Interviewer: The target is a pyridoxamine 5'-phosphate oxidase N-terminal domain-containing protein from Actinomycetes.

Target sequence: MTAEAAFVPIRAALAEAADYWVCTVRADGRPHTVPVWGVWWRDSLVFSTVGGSVKARNLRGNARASVHLSSAQEVVILDGTAAEVTDEAELAEIGALFDAKYAGGAAGSYDLVTARQHGMAICAVRAEVVRQWTSDDMFRSRRFSFAADGSLSLAEAGLPAVAEQVA

Starting minibinder: MEILEFFEKKTKNFTFYKIRFLFDDVDDDGKPSTASLYIFIFRNKGKIIIFIFLQTKDDDYQYNRRL

The predicted pose of the binder on its target:
């Protein structure tokens, strides 16, 4: 199975999740973790916040972020680098995704350009590594790496098949 | 709660509120803390999506909803 084929259901889970936990690093090194609404767009988890928020300030000082889904049993963790989205065409695409996901509409009525004029910040965490496993399957943990050109590679990262007598 | 700032912007499909106010809690420096509440309301064909952000110096809170 190719890395791209193996990632299809994981991409679906990332796209369909209602909420995400975003982890950022403060200037003094302390972690910061909060939930957000978000969408999957161009190999990125994109979320909305306000520009003066702790998470937004943290990302301006250190763009590294970790984003994960809610379950500790069906785990998806994305590590990547954040950037603010400012391009109007990109904001229109992202607004349509938010509208479809949270409003149930197909029309891109979210005016993220105007919202940004009032202090909304649209942050995209570009995936560099996605890890996925389920807590009941020690032998199938997966690590997906995204190259700069967008190609995926997959490493199985699960525990070795150690005899079940290990205590 | 003591309001320090209130701002409102309304258009046909978009409403924005910003409210800055005093918290009773003191920050790590022993000074009165402030907080800001941001509400972004988007309307499309009878559907309403609301982003609600509350921020303090050290914390972010989110209360987003749909109506």
């Amino acid at each position: 199975m190719t890395a791209e084929a193996a990632f299809v259901p994981i991409r679906a889970a990332l796209a369909e999740a209602a909420d995400y936990w975003v982890c950022t690093v403060r200037a003094d090194g302390r972690p910061h973790t909060v939930p957000v609404w978000g969408v999957w767009w161009r190999d990125s988890l994109v979320f909305s916040t306000v520009g003066g928020s702790v998470k937004a300030r943290n990302l301006r000082g250190n763009a590294r972020a970790s984003v994960h889904l809610s379950s500790a049993q069906e785990v998806v963790i994305l590590d990547g680098t954040a950037a603010e989205v400012t391009d109007e065409a990109e904001l229109a695409e992202i607004g349509a995704l938010f509208d479809a996901k949270y409003a149930g509409g197909a029309a891109g009525s979210y005016d993220l350009v105007t919202a940004r004029q009032h202090g909304m910040a649209i942050c995209a965490v570009r995936a560099e590594v996605v890890r996925q496993w389920t807590s009941d399957d020690m032998f199938r943990s997966r690590r997906f790496s995204f190259a700069a050109d967008g190609s995926l590679s997959l490493a199985e990262a699960g525990l070795p098949a150690v005899a079940e007598q290990v205590a | 709660m003591e309001i320090l700032e209130f701002f409102e912007k309304k258009t046909k499909n978009f409403t924005f509120y910003k409210i800055r106010f005093l918290f009773d809690d003191v920050d790590d420096d022993g000074k009165p803390s402030t907080a800001s509440l941001y509400i972004f309301i988007f309307r499309n064909k009878g559907k309403i999506i609301i982003f609600i952000f509350l921020q303090t110096k050290d914390d972010d809170y989110q209360y987003n909803r749909r109506l």

Designer: All structures and binding effects here are computed, not measured.

Interviewer: The first step gives the binder arginine in place of both Lys9 and Lys57, tyrosine in place of Phe16 and threonine in place of Asn64. Lys9 and Phe16 touch target His118, Lys57's backbone hydrogen-bonds to target Arg57, and Asn64 meets target Trp37. Is binding enhanced?

Designer: No, predicted binding is diminished, so the starting design remains the parent. The variant has no reliable placement on the target, and no single substitution can be blamed.

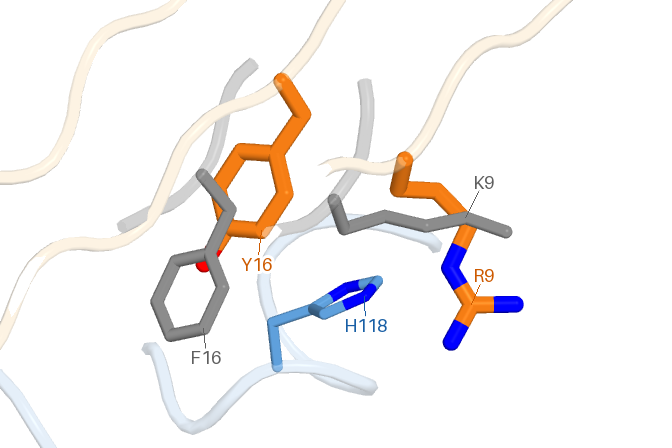
Tyrosine in place of Phe16 and arginine in place of Lys9, overlaid on the parent's pose near target His118, with old side chains gray, new ones orange and target residues blue. These views use one predicted model apiece and draw its polar contacts as dashes; some don't hold up in repeat predictions, and the text doesn't count them.

Interviewer: Next come glutamine in place of Arg43, methionine in place of Ile49, and tryptophan in place of Arg65 and Arg66. Ile49 touches target Trp37, Tyr102, Ala103 and Tyr110, Arg66 hydrogen-bonds to Tyr102's backbone, and the others make little contact. Is this a weaker or stronger partner?

Designer: Apparently neither, by prediction, so the parent stays. Met49 loses target Trp37, while Trp66 gains it but gives up the hydrogen bond. These changes may offset each other.

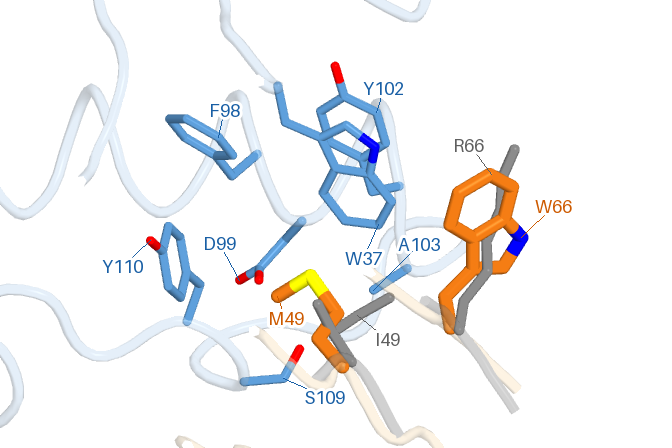
Methionine in place of Ile49 and tryptophan in place of Arg66, with target Trp37, Tyr102 and Tyr110.

Interviewer: Take isoleucine in place of Phe16, leucine in place of Phe42, arginine in place of Lys57 and asparagine in place of Gln62. Phe42 rests against target Tyr110, Asp111, Ala115 and Met120, and Gln62 against target Val36. What is the impact?

Designer: Predicted binding strength decreases, and no dependable pose emerges. Losing aromatic packing is a plausible cause, though not isolated.

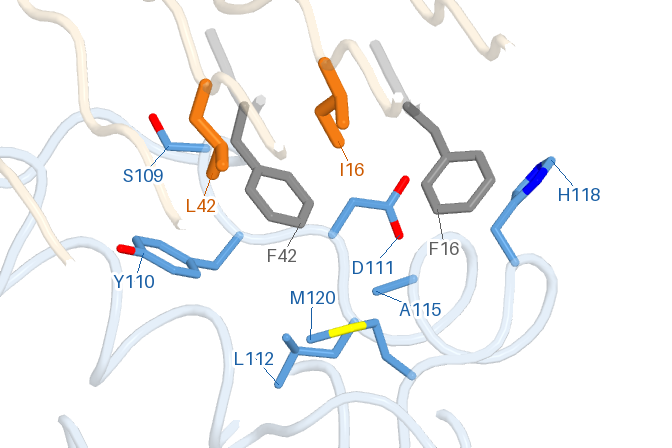
Leucine in place of Phe42 and isoleucine in place of Phe16, with target Tyr110, His118 and Met120.

Interviewer: Does asparagine in place of Gln55, which hydrogen-bonds to the backbone of target Ser53, enhance binding?

Designer: Yes, modelled binding is enhanced, and this becomes the parent. The shorter Asn55 lies against Ser53 without that bond, and binder Arg66 gains target Trp37. The contacts don't clearly explain the benefit.

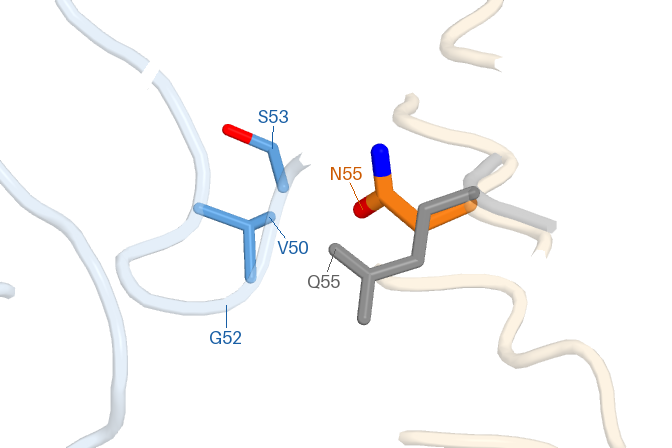
Asparagine in place of Gln55, with target Val50, Gly52 and Ser53.

Interviewer: With leucine in place of that Asn55, beside target Ser53, is the binder weaker or stronger?

Designer: Weaker, the prediction suggests, so asparagine stays. Leu55 adds contact with target Val50, but binder Lys9 loses its salt bridge to target Asp111 and hydrogen bond to Thr114. Those distant losses may outweigh the local gain.

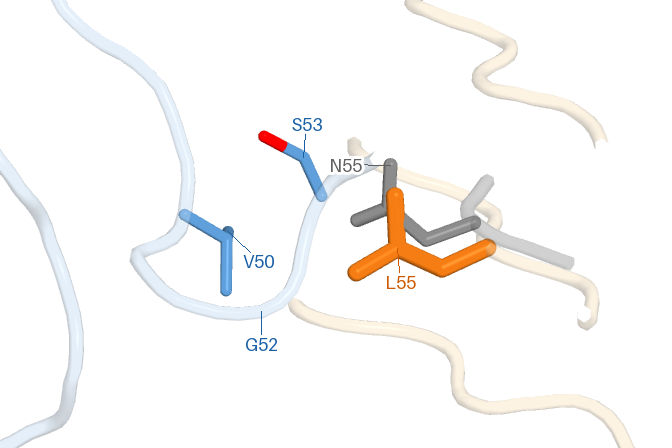
Leucine in place of Asn55, with target Val50, Gly52 and Ser53.

Interviewer: Consider methionine in place of Lys45, tryptophan in place of Ile49, valine in place of Thr56 and lysine in place of Asp58. On the target, the old residues respectively touch Ala107, sit against the Trp37 patch, graze Val54 and make a backbone hydrogen bond to Arg26. What happens?

Designer: Computed binding strength decreases sharply, with no reliable pose. Tryptophan may be too bulky where methionine seems tolerated, but the charge reversal at binder position 58 could also matter.

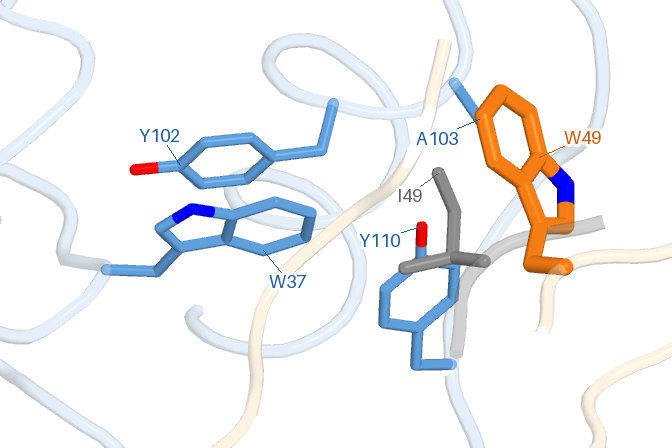
Tryptophan in place of Ile49, overlaid on the parent's pose, with target Trp37, Tyr102, Ala103 and Tyr110.

Interviewer: Is binding enhanced by lysine in place of Arg20, which has no lasting target contact?

Designer: No, it is predicted to be essentially unaltered, and the parent stays. Lysine keeps the charge and also stays off the target, which probably explains it.

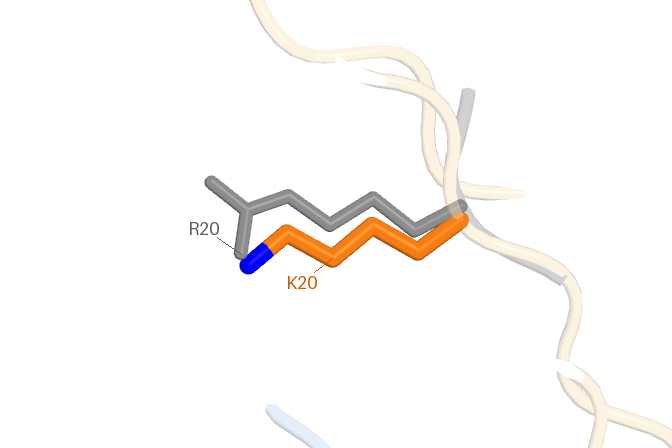
Lysine in place of Arg20, with no target residue close enough to draw.

Interviewer: Does aspartate in place of Tyr38, which leans on target Val50, make a weaker or stronger partner?

Designer: Stronger, it appears from the model, and it is carried forward. Asp38 still touches Val50, so the ring seems dispensable. The benefit may be indirect, since binder Glu5 now hydrogen-bonds to target His118 and binder Phe40 rests against it.

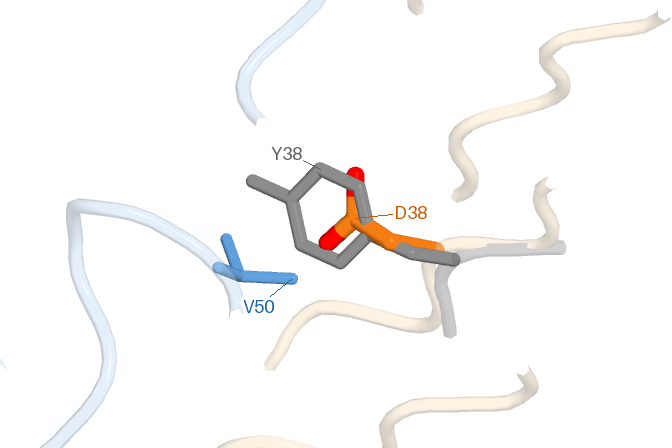
Aspartate in place of Tyr38, with target Val50.

Interviewer: Now come leucine in place of Phe14, lysine in place of Gly46 and glutamine in place of Phe51. Phe14 touches target Asp111, Gly46 nothing consistently, and Phe51 target Trp37, Phe98, Tyr110 and Met120. What is the impact?

Designer: Predicted binding strength increases, and all three are kept. Leu14 meets target Gly108 and Ser109, Lys46 grazes target Gly104, and Gln51 retains Trp37 while hydrogen-bonding to Tyr110. An amide suits a tyrosine's hydroxyl, but this step alone cannot assign credit.

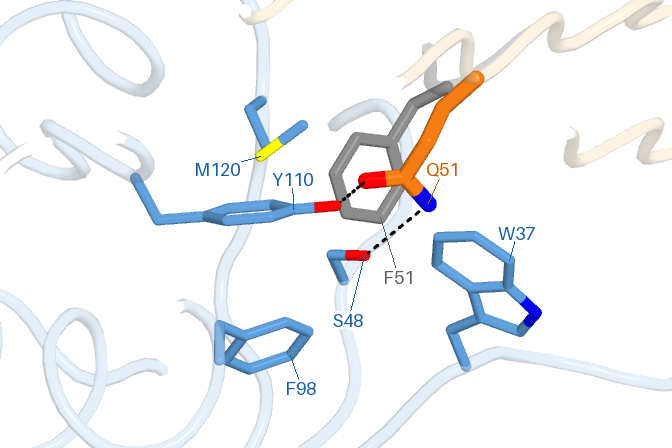
Glutamine in place of Phe51, with target Trp37, Phe98, Tyr110 and Met120.

Interviewer: The next step has aspartate in place of Glu5, serine in place of Pro32, histidine in place of Phe53 and tyrosine in place of Gln62. Glu5 bonds to target His118, Phe53 covers target Thr49 and Val50, and the others make little contact. Is binding enhanced?

Designer: No, it is greatly diminished in the prediction, which finds no trustworthy pose. Shortening Glu5 or making position 53 polar might contribute.

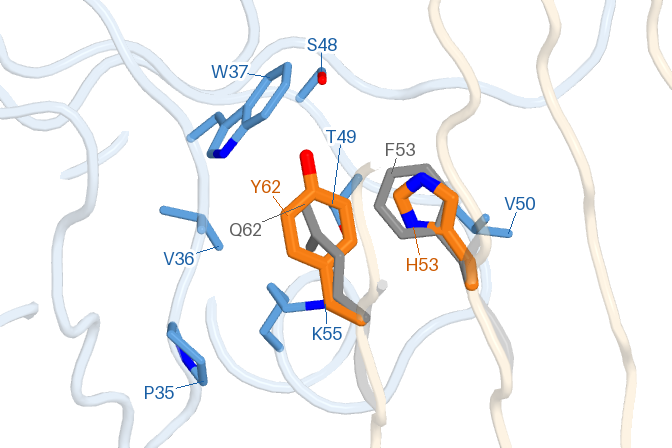
Histidine in place of Phe53 and tyrosine in place of Gln62, with target Val36, Trp37, Thr49 and Val50.

Interviewer: Take leucine in place of Phe7, tyrosine in place of Lys9, serine in place of Phe42 and threonine in place of Gln51. Phe7 touches target His118, Lys9 bonds to target Asp111 and Thr114, and the others both meet target Tyr110. Weaker or stronger?

Designer: Far weaker, by prediction, and without a reliable placement. Removing both hydrophobic packing and a salt bridge probably costs too much.

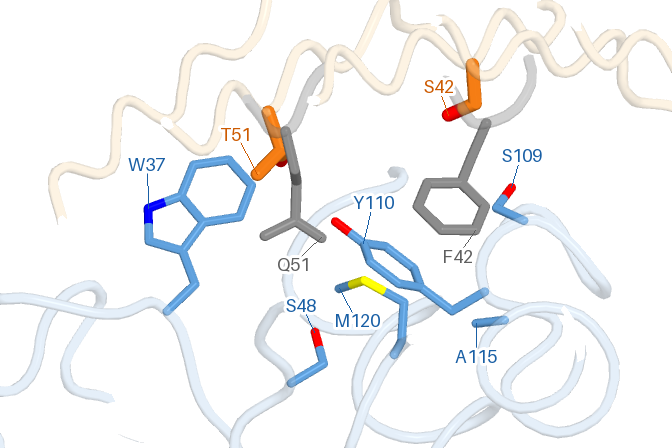
Serine in place of Phe42 and threonine in place of Gln51, with target Trp37, Tyr110 and Met120.

Interviewer: What is the impact of glutamate in place of Leu22, which has no regular partner on the target?

Designer: Computed binding strength increases, giving a new parent. Glu22 has no such partner either, so the contacts don't explain it.

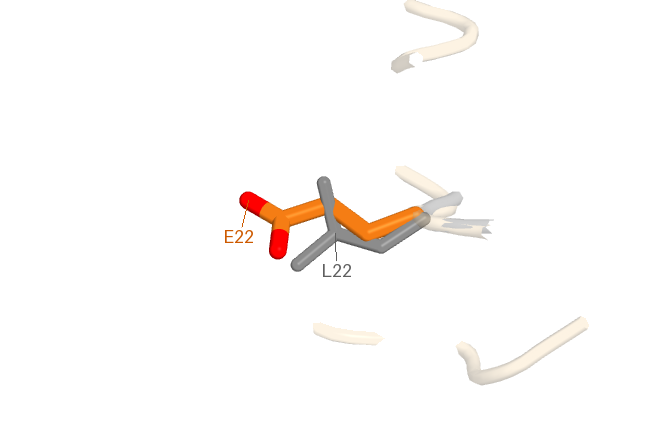
Glutamate in place of Leu22, with no target residue close enough to draw.

Interviewer: Next are leucine in place of Lys9, arginine in place of Phe16, asparagine in place of Asp38 and arginine in place of Lys46. On the target, Lys9 holds Asp111 and Thr114, Phe16 covers Thr114, Ala115 and His118, Asp38 touches Val50, and Lys46 bonds to Gly104's backbone. Is binding enhanced?

Designer: No, modelled binding is greatly diminished. Leu9 and Arg46 disengage, while Asn38 keeps Val50. Arg16 leaves the target helix for a salt bridge with Asp111 and bonds to the backbone of target Gly108 and Ser109. Binder Lys18 and Phe40 lose His118 too, so losing hold of that helix is the likely cost.

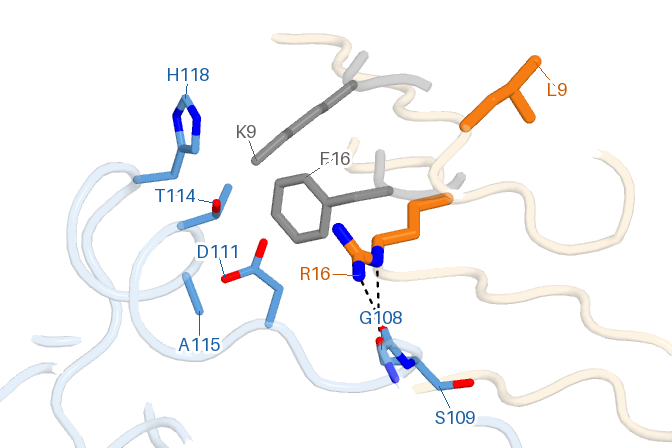
Arginine in place of Phe16 and leucine in place of Lys9, with target Asp111, Thr114 and His118.

Interviewer: On the current parent, is leucine in place of Asn55, still against target Ser53, weaker or stronger?

Designer: Apparently neither in the model, so asparagine stays. Leu55 again reaches target Val50, and this time binder Lys9 keeps its bonds. The effect seems to depend on the surrounding sequence.

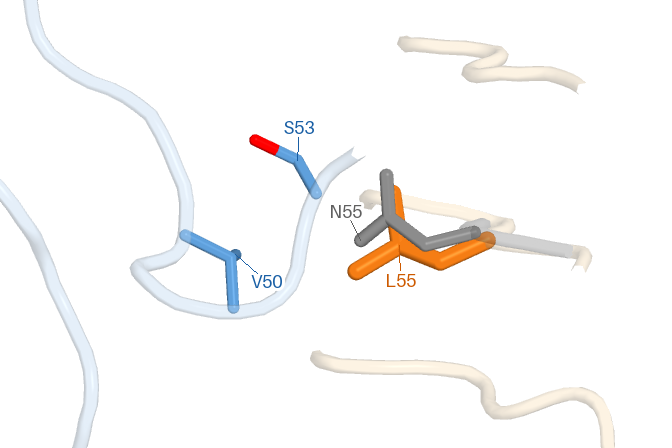
Leucine in place of Asn55, with target Val50 and Ser53.

Interviewer: Now leucine in place of Asn55 comes with leucine in place of Ile3, glutamate in place of Thr11 and proline in place of Lys45, three residues currently without lasting target contacts. What is the impact?

Designer: Predicted binding strength increases, and all four are kept. Leu55 touches target Val50 and Ser53, while Glu11 sits near the like charge of target Asp111, normally unfavorable. Since Leu55 alone is neutral on this parent, the companions probably matter, though the contacts don't show how.

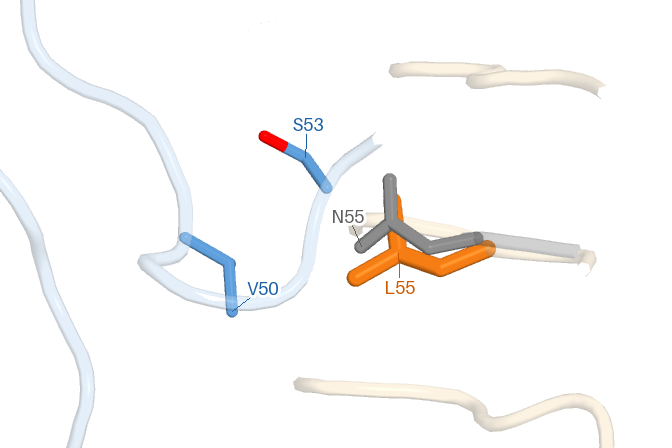
Leucine in place of Asn55, beside target Val50 and Ser53.

Interviewer: Gln51 touches target Trp37 and hydrogen-bonds to Tyr110. Does restoring phenylalanine in place of Gln51 enhance binding?

Designer: No, computed binding is diminished, so glutamine stays. The ring touches both residues but cannot make the hydrogen bond. This isolated reversal suggests that bond is worth more than the extra packing.

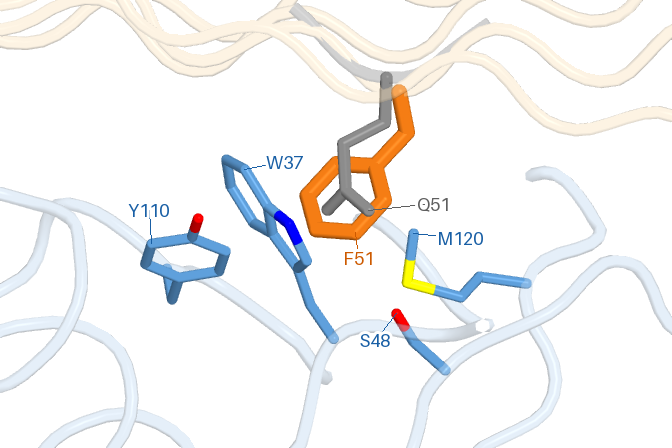
Phenylalanine in place of Gln51, with target Trp37, Tyr110 and Met120.

Interviewer: With asparagine in place of Glu5, which hydrogen-bonds to target His118, is the binder weaker or stronger?

Designer: Weaker, the prediction indicates, so glutamate stays. Asn5 loses the contact, probably because it lacks glutamate's reach or charge.

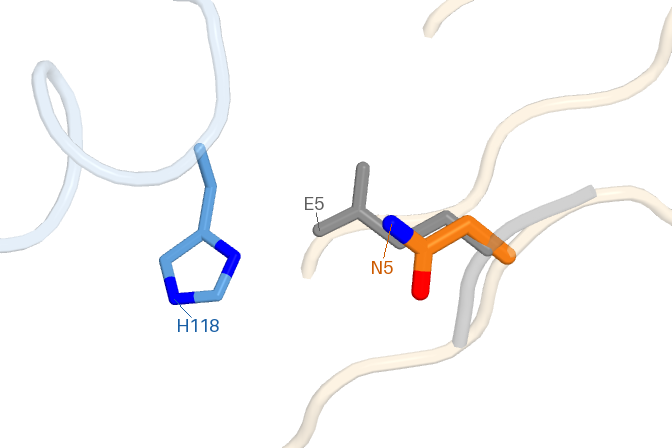
Asparagine in place of Glu5, with target His118.

Interviewer: Which design is best overall?

Designer: The current parent, predicted to bind far better than the start. It carries Leu3, Glu11, Leu14, Glu22, Asp38, Pro45, Lys46, Gln51 and Leu55.

Its sequence: MELLEFFEKKEKNLTFYKIRFEFDDVDDDGKPSTASLDIFIFRNPKKIIIQIFLLTKDDDYQYNRRL

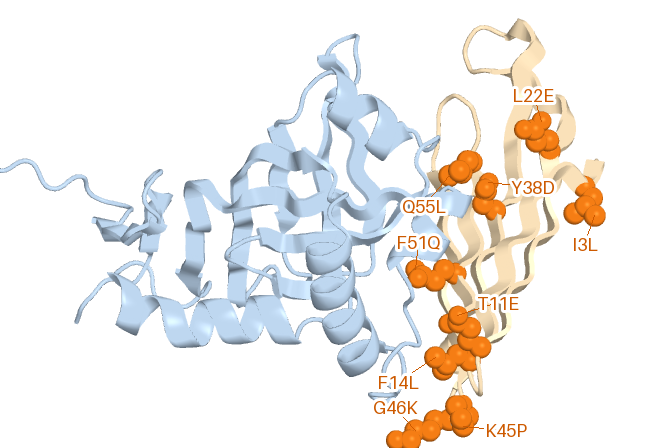
The final complex, with the target pale blue, the binder pale orange and side chains that differ from the start as orange spheres.

Interviewer: What does this target want from a binder?

Designer: The predictions favor strands presenting a hydrophobic face. Binder Phe7 and Phe16 cover the target's His118 helix, Phe42 and Ile49 meet target Tyr110, and Phe40 and Phe53 meet target Val50. Evidence for these comes from contacts and grouped substitutions only.

They also favor well-placed polar groups. Single substitutions support glutamate at binder position 5 for target His118, glutamine at 51 for target Tyr110, and aspartate over tyrosine at 38. Binder Lys9 and Asp60 supply salt bridges to target Asp111 and Lys55, respectively. Binder position 55 takes asparagine or leucine depending on context, and 22 prefers glutamate to leucine for no visible reason.

The predictions argue against giving up the hydrogen bonds of Glu5 or Gln51. Less certainly, they discourage replacing binder Lys9, Phe16, Phe42 or Phe53, or putting tryptophan at position 49.